# Reshaping a minibinder for FAD assembly factor SdhE

The target was FAD assembly factor SdhE from Burkholderiales: MAADDQLLDERERSVIRWRCRRGLVENDLFIEQFFARHGQALTHGQAQALALLMDLSDNDLLDLLLRRKEPSGVQDTAAVRQLLELIRRPAPSPLG

The starting minibinder was: PSLEEVYERLKEYFKDDKNVKVELEPGDEYVDVMLTDENGWRYSAMFLYEPDEIELEIRPNDGPLIEAFKKKMEKVYKEVMQ

Folding the sequences together gives this model.
């Protein structure tokens, strides 16, 4: 059994990246940036957190990524919240 | 059939469909079929190599055409795996 801290291998990274595809391109832009920054060092715990986020509809996921909502229900875990901050961009400045 | 044969059959199947892209993943792990609808919504099917078989997965789990896309891809899968 792989520990949550154990890194994904190359096949696992490729497959999980595909499984994170969304219908709305805006969601995919966030996810592609996340994988570019963190994809080579994903752990099994992070993969499980990603899977929980990917159960959301595109509209609900986008609301989380744009900081219009916060995680709730089964997505409200420390692992999901930590992962979500890695996917999210810094909050936009209201003044620019 | 091998993953490469499935790839060639999928390319032939969709050769005239401008809104469908068929790509073999670098590293030969899977073939990706991506449809973009007229509103820009994207639907993807992965033909994933596993020992002794090729499996079909579809993403995302939702979308206006997701059920039609699933049905189409299940039919295509049966045809290319014969």
């Amino acid at each position: 059994m792989a520990a949550d801290d154990q890194l994904l291998d190359e096949r696992e990274r490729s497959v999980i990246r595909w499984r994170c595809r969304r219908g709305l391109v805006e969601n995919d832009l966030f996810i592609e940036q996340f994988f570019a920054r963190h994809g080579q060092a994903l752990t099994h715990g992070q993969a499980q957190a990603l899977a929980l986020l990917m159960d959301l509809s595109d509209n609900d996921l986008l609301d989380l990524l744009l900081r219009r909502k916060e995680p709730s229900g089964v997505q409200d875990t420390a692992a999901v919240r930590q992962l979500l901050e890695l996917i999210r961009r810094p909050a936009p400045s209201p003044l620019g | 059939p091998s993953l490469e044969e499935v790839y060639e059959r999928l390319k032939e199947y969709f050769k005239d469909d401008k809104n469908v892209k068929v790509e073999l993943e670098p590293g030969d792990e899977y073939v990706d079929v991506m449809l973009t609808d007229e509103n820009g919504w994207r639907y993807s099917a992965m033909f994933l190599y596993e020992p002794d078989e090729i499996e079909l997965e579809i993403r995302p789990n939702d979308g206006p055409l997701i059920e039609a896309f699933k049905k189409k891809m299940e039919k295509v899968y049966k045809e290319v795996m014969q």

All structures and binding effects described here were predicted by computer, not measured.

## Along the target's R21–G23 loop

Candidate 1 carried S44Y/R59N. Binder S44, on the third strand, lay against target W18 and hydrogen-bonded to target R21. Binder R59, in a loop, touched target W18 and R19. The pair was expected to help and became the running best.

The new Y44 spread across target W18, R21 and R22, hydrogen-bonding to the target's R22 backbone and D28. Binder N59 bonded to the backbone of target W18, R19 and R21. Broader contact and relief of the repulsion between two arginines may both have contributed.

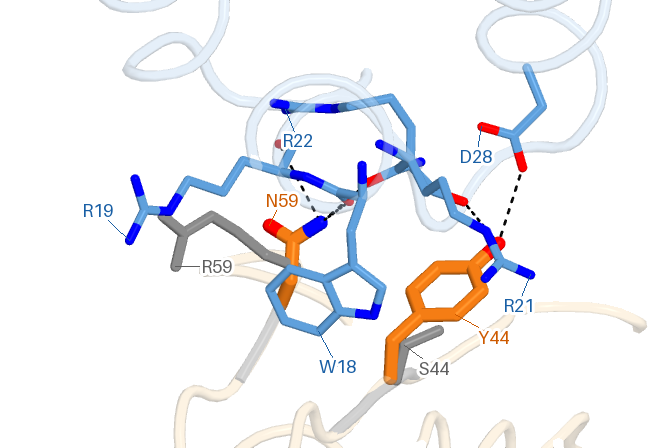
S44Y/R59N beside target W18, R19, R21, R22 and D28, with old side chains gray, new ones orange and target residues blue. Here and below, any dashes link polar atoms that lie close in one sampled model; a bond that most other predictions lack is treated as absent in the text.

Candidate 2 added W41R/P60N. Binder W41 rested on target G23 and D58, while the loop proline only grazed target R22, G23 and D58. By the model, this design was more likely to bind, so it became the running best, now carrying S44Y/R59N/W41R/P60N.

Binder R41 formed a salt bridge with target D58, and binder N60 hydrogen-bonded to target R22 and the target's M54 backbone. Binder N61 also reached the backbone of target R22. Charge pairing and a loop freed from proline's constraints plausibly outweighed the losses, which included binder R42's salt bridge to target D28.

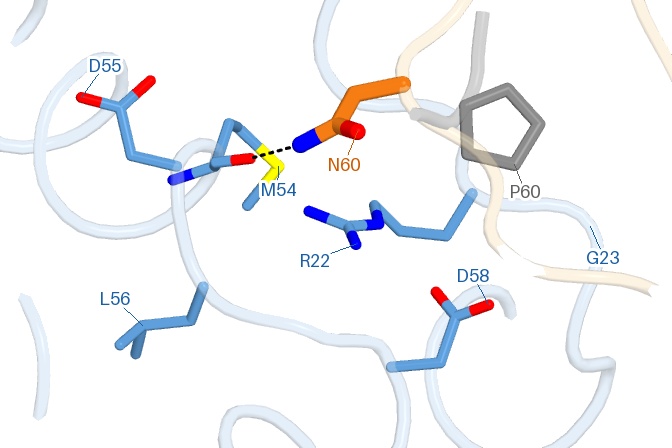
P60N among target R22, G23, M54, D55, L56 and D58.

In candidate 3, L48Y/N59F replaced a strand leucine that skimmed target R11, V15 and R19, and the asparagine that touched target W18 and the target's R21 backbone. The substitutions were expected to hurt badly. The binder could not be placed reliably, leaving no contacts to interpret, though added bulk and a lost hydrogen bond were possible causes.

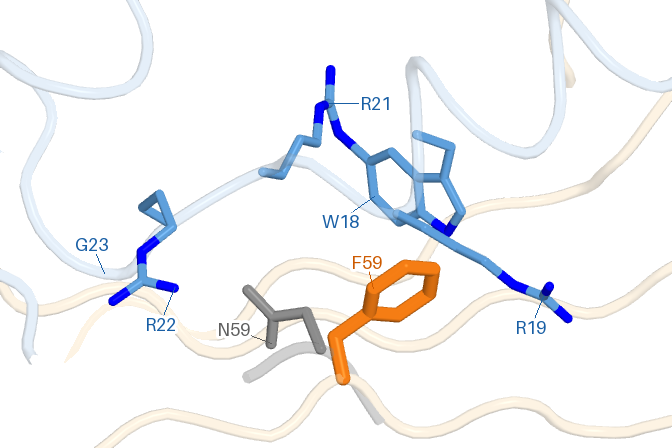
N59F near target W18, R19, R21, R22 and G23.

## Charges around target W18 and D58

Candidate 4, D32E/E57R, changed two strand acids that both touched target W18. Binder D32 also hydrogen-bonded to that tryptophan and paired with target R21, while binder E57 paired with target R19. Binding became far less likely, by the model.

Binder E32 kept its salt bridge but left the tryptophan, and binder R57 kept the tryptophan but lost its salt bridge. Binder E29 also let go of target R11. Reversing a charge opposite this arginine-rich surface was probably costly.

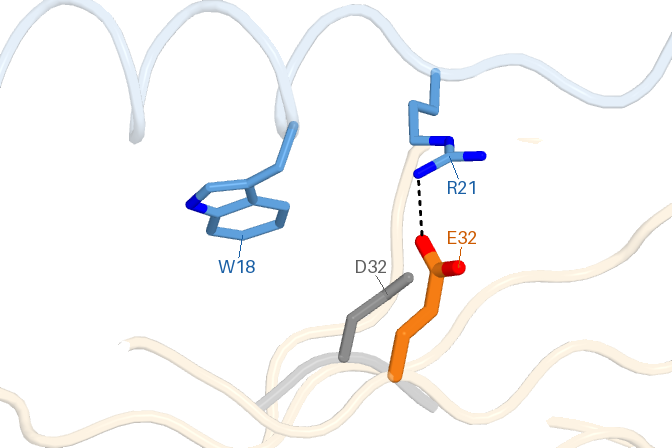
D32E with target W18 and R21.

R41Y/N60K, candidate 5, replaced the arginine paired with target D58 and the asparagine linking target R22 and M54. This was expected to hurt. Binder Y41 lay on target G23 and L24 and hydrogen-bonded to target D58, while binder K60 moved to target D55. These contacts apparently did not repay the lost salt bridge and loop hydrogen bonds.

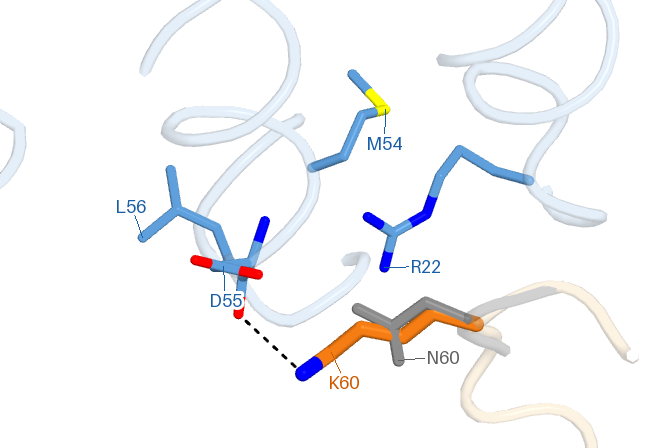
N60K beside target R22, M54, D55 and L56.

Candidate 6 combined E50R/E57D/N60M. The two glutamates had formed salt bridges with target R11 and R19, respectively, and the asparagine had bonded to target R22 and M54. The model rated it much less likely to bind.

The shorter binder D57 still paired with target R19, but binder R50 brought positive charge close to target R11 and R19, and binder M60 made only glancing contact. Repulsion and missing hydrogen bonds seemed the likeliest causes.

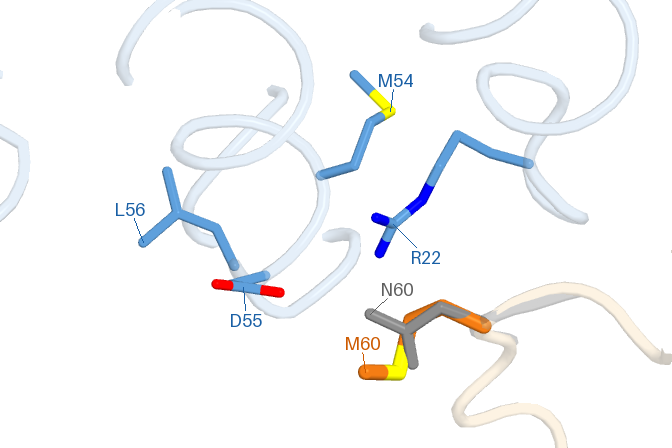
N60M near target R22, M54, D55 and L56.

## The binder loop facing target R22 and D58

Candidate 7 was R42E/N61H. Binder R42 shared a backbone-to-backbone hydrogen bond with target G23, and binder N61 bonded to the backbone of target R22. Together the substitutions were expected to hurt severely. Binder E42 had no lasting contact, binder H61 only brushed target R22, and binder N60 lost target M54, suggesting that these neighboring hydrogen bonds depended on one another.

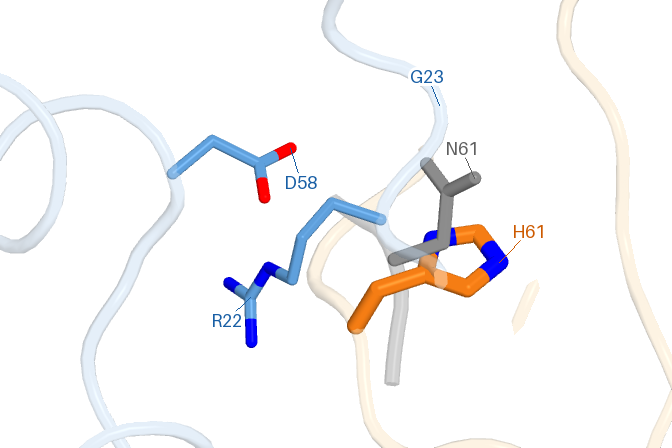
N61H with target R22, G23 and D58.

Candidate 8 altered two loops through E29D/D62F. Binder E29 leaned on target R11 in a salt bridge, and binder D62 hydrogen-bonded to the backbone of target D58 despite their matching charges. By the model, the result was less likely to bind.

Binder D29 retained the salt bridge, and binder F62 settled on target D55, L56 and S57. However, binder N60 lost its bonds to target R22 and M54, which may have outweighed any relief from repulsion.

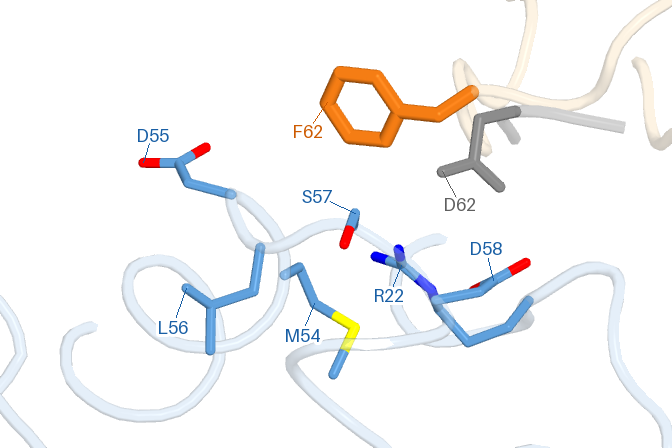
D62F beside target R22 and the M54–D58 stretch.

For candidate 9, M46L/D62R replaced a strand methionine lying against target W18 and the aspartate beside target D58. The changes were expected to hurt a great deal. Binder L46 still met target W18, but binder R62 went to target D55 without forming a salt bridge to target D58. Binder N60 again lost its hydrogen bonds, so loop geometry perhaps mattered more than simple charge matching.

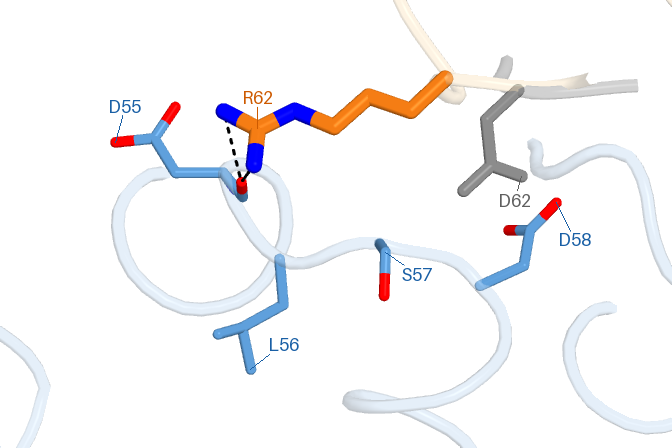
D62R near target D55, L56, S57 and D58.

## Across the target helix from E10 to R19

Candidate 10, E57Q/N59D, changed the salt-bridge partner of target R19 and the asparagine bonded to the target's R21 backbone, both of which touched target W18. It was far less likely to bind, by the model, and no dependable arrangement of the complex emerged. Glutamine lacks glutamate's charge and aspartate lacks asparagine's hydrogen-bond donor, so either loss could have mattered.

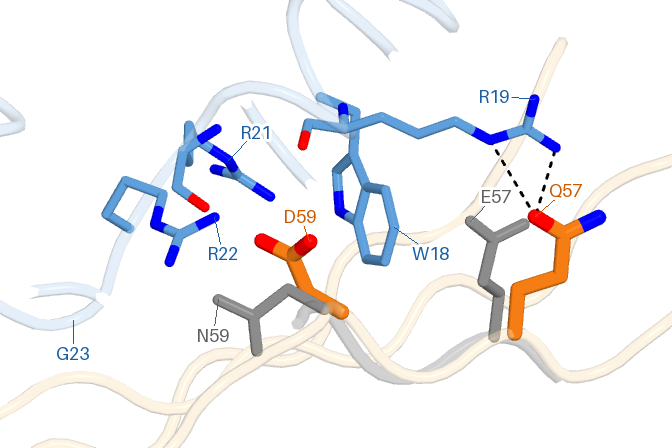
E57Q/N59D with target W18, R19, R21, R22 and G23.

With E29R/E57K, candidate 11 reversed the charges of the acids paired with target R11 and R19. This was expected to hurt greatly. Binder R29 found a salt bridge with target E10, but binder K57 left target R19 and scarcely reached target W18. The new pairing presumably could not replace the old ones.

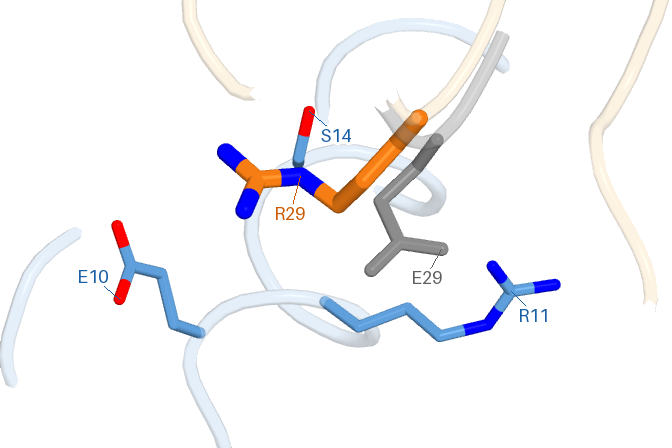
E29R beside target E10, R11 and S14.

Candidate 12 neutralized the same partners of target R11 and R19 with E29Q/E57Q. The model judged it less likely to bind than the running best. Each glutamine hydrogen-bonded to the arginine its predecessor had held. Keeping those partners without the charge attraction may explain why the setback was smaller than with reversal.

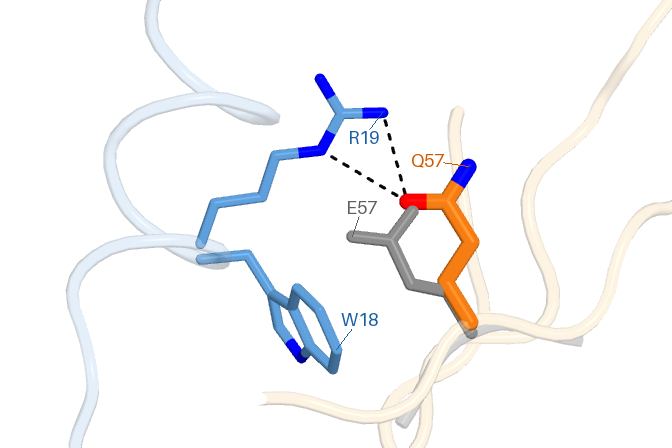
E57Q with target W18 and R19.

Candidate 13 introduced K18P/T36V/I58F. Binder K18, in a loop, and T36, on the second strand, had no persistent target contact, while binder I58 on the fourth strand just grazed target W18. Binding was about as likely as before, by the model, and the substitutions were not kept.

The new residues were just as peripheral, which probably explained the tolerance. Binder E57 sat less closely against target W18 and R19 but kept its salt bridge.

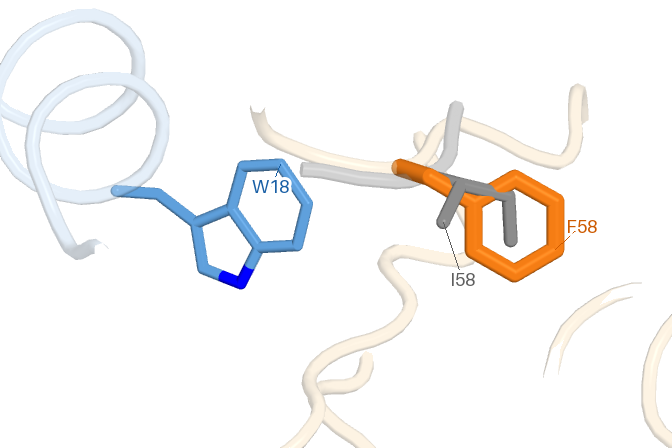
I58F near target W18.

In candidate 14, E29N/M46L replaced the acid paired with target R11 and the methionine against target W18. The combination was expected to hurt badly. Binder N29 made no stable contact, and although binder L46 stayed on the tryptophan, binder Y44 came off it. Binder E25 and Y30 both lost target S14, suggesting a looser fit along the helix.

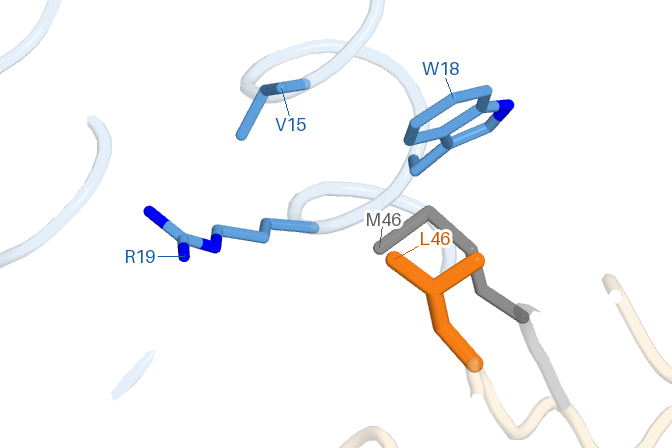
M46L beside target V15, W18 and R19.

Candidate 15, A45P/E57Q, changed a third-strand alanine that hardly reached target W18 and the glutamate paired with target R19. By the model, it was much less likely to bind. There was no trustworthy complex to inspect, but proline lacks the backbone NH used in strand pairing and may have distorted the sheet, on top of the lost charge.

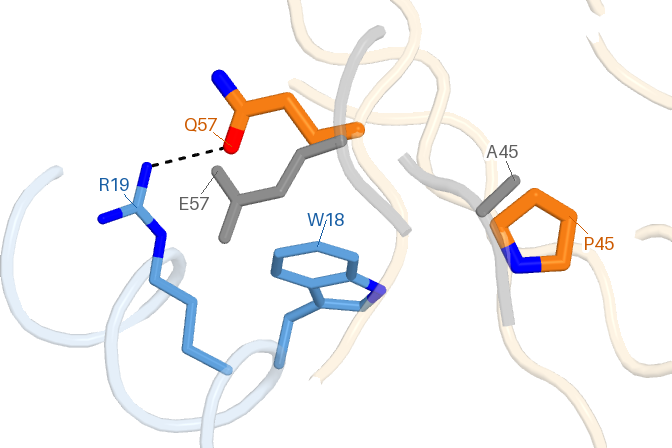
A45P/E57Q with target W18 and R19.

Candidate 16 carried E29F/Y30F/M46G. Binder E29 paired with target R11, binder Y30 on the second strand lay on target S14 and W18, and binder M46 also met that tryptophan. The substitutions were expected to help, and all three entered the running best.

Binder F29 covered target E10, R11 and S14, while binder F30 touched target S14, V15 and W18. Binder G46 hardly reached the tryptophan and binder Y44 left it, but binder L48 now rested against it. Binder N60 gained a bond to the target's L56 backbone while losing its bond to target R22. Aromatic contact may have replaced the salt bridge while glycine made room for the helix, though no substitution was tested alone.

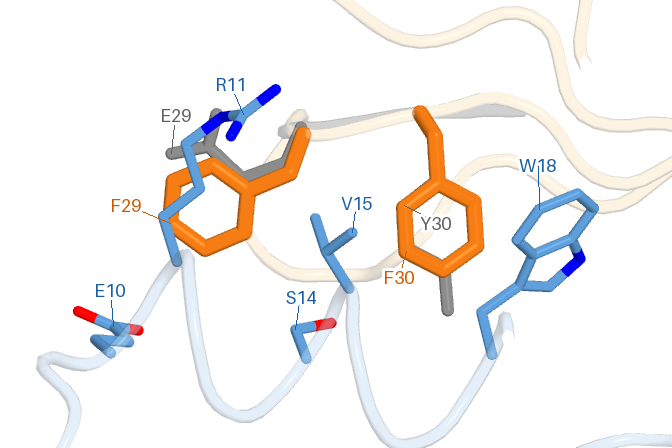
E29F/Y30F beside target E10, R11, S14, V15 and W18.

## Between the helix and target M54–D58

Candidate 17 applied E57Y/N60Y to this new running best. Binder E57 paired with target R19, and binder N60 touched target R22 and bonded to the backbone of target M54 and L56. Binding was far less likely, by the model. Binder Y57 lay on target W18 and R19, and binder Y60 on target R22, L56 and S57. Neither kept the polar bonds, which ring contact apparently could not replace here.

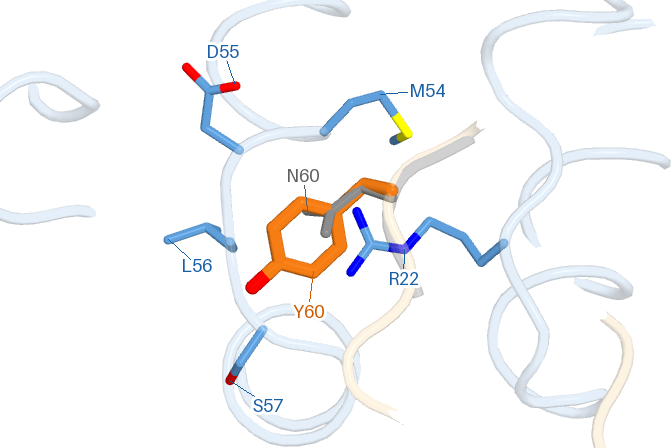
N60Y among target R22, M54, D55, L56 and S57.

D32L/R41Y/E50R, candidate 18, replaced the salt-bridge partners of target R21, D58 and R11, respectively. It was expected to hurt severely. Binder L32 still touched target R21, binder Y41 rested on target G23 and L24, and binder R50 faced the like-charged target R11. Trading attraction for neutral contact and repulsion was the probable cause.

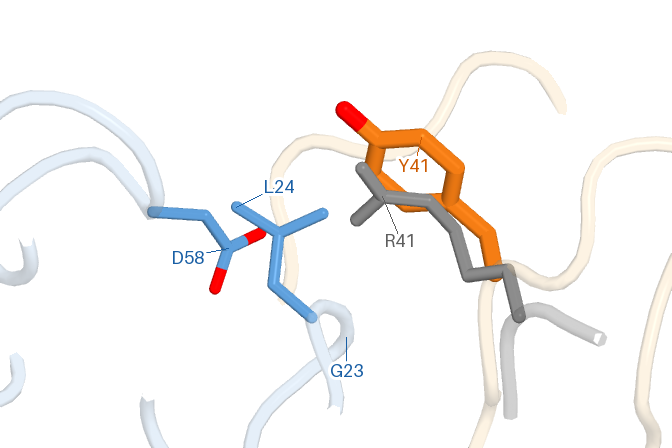
R41Y with target G23, L24 and D58.

Candidate 19 was F30Y/D62E. Binder F30 touched target S14, V15 and W18, while binder D62 lay against target S57 and D58 and hydrogen-bonded to the latter. The model found it far less likely to bind.

Binder Y30 lost target V15, binder E62 kept only part of the hold on target D58, and binder N60 lost target R22 and L56. An added hydroxyl and a longer acid may have disturbed a close fit at either site.

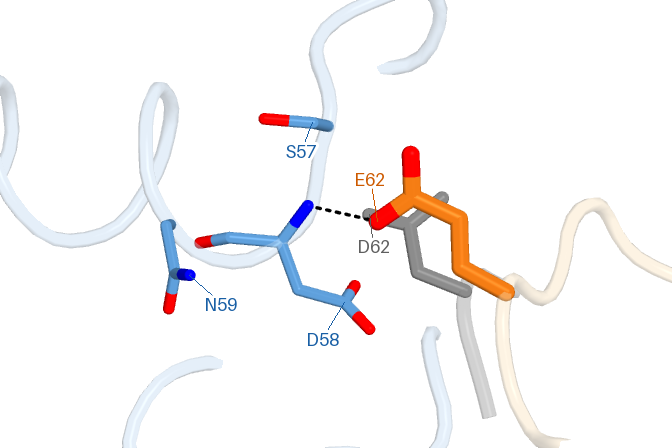
D62E beside target S57, D58 and N59.

## What SdhE wants from a binder

The best design overall was candidate 16, which carried E29F/Y30F/W41R/S44Y/M46G/R59N/P60N and was far more likely to bind than the start, by the model.

Its sequence was: PSLEEVYERLKEYFKDDKNVKVELEPGDFFVDVMLTDENGRRYYAGFLYEPDEIELEINNNDGPLIEAFKKKMEKVYKEVMQ

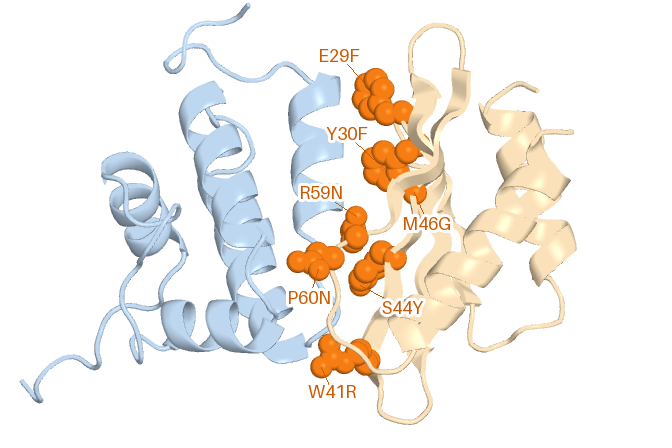
The whole final complex, with the target pale blue, the binder pale orange and side chains that differ from the start as orange spheres.

The predictions favored acids at binder positions 32, 50 and 57, facing target R21, R11 and R19, respectively, and an arginine at 41 facing target D58. Along the target helix, they favored phenylalanines at binder 29 and 30 together with glycine at 46, leaving binder L48 against target W18. At the target's loops, they favored binder Y44 against target R21, binder R42's backbone bond to target G23, and the short polar binder residues N59, N60, N61 and D62, all bonded to target backbone.

Because substitutions always came in groups, these preferences describe combinations. The predictions disfavored every candidate that replaced binder E57, put arginine at binder 50, or swapped a residue of the binder's N59–D62 run for a larger one. A proline in the third strand was also suspect. What they favored was aromatic contact on the helix, acids opposite its arginines, and compact hydrogen-bonding side chains against the loops.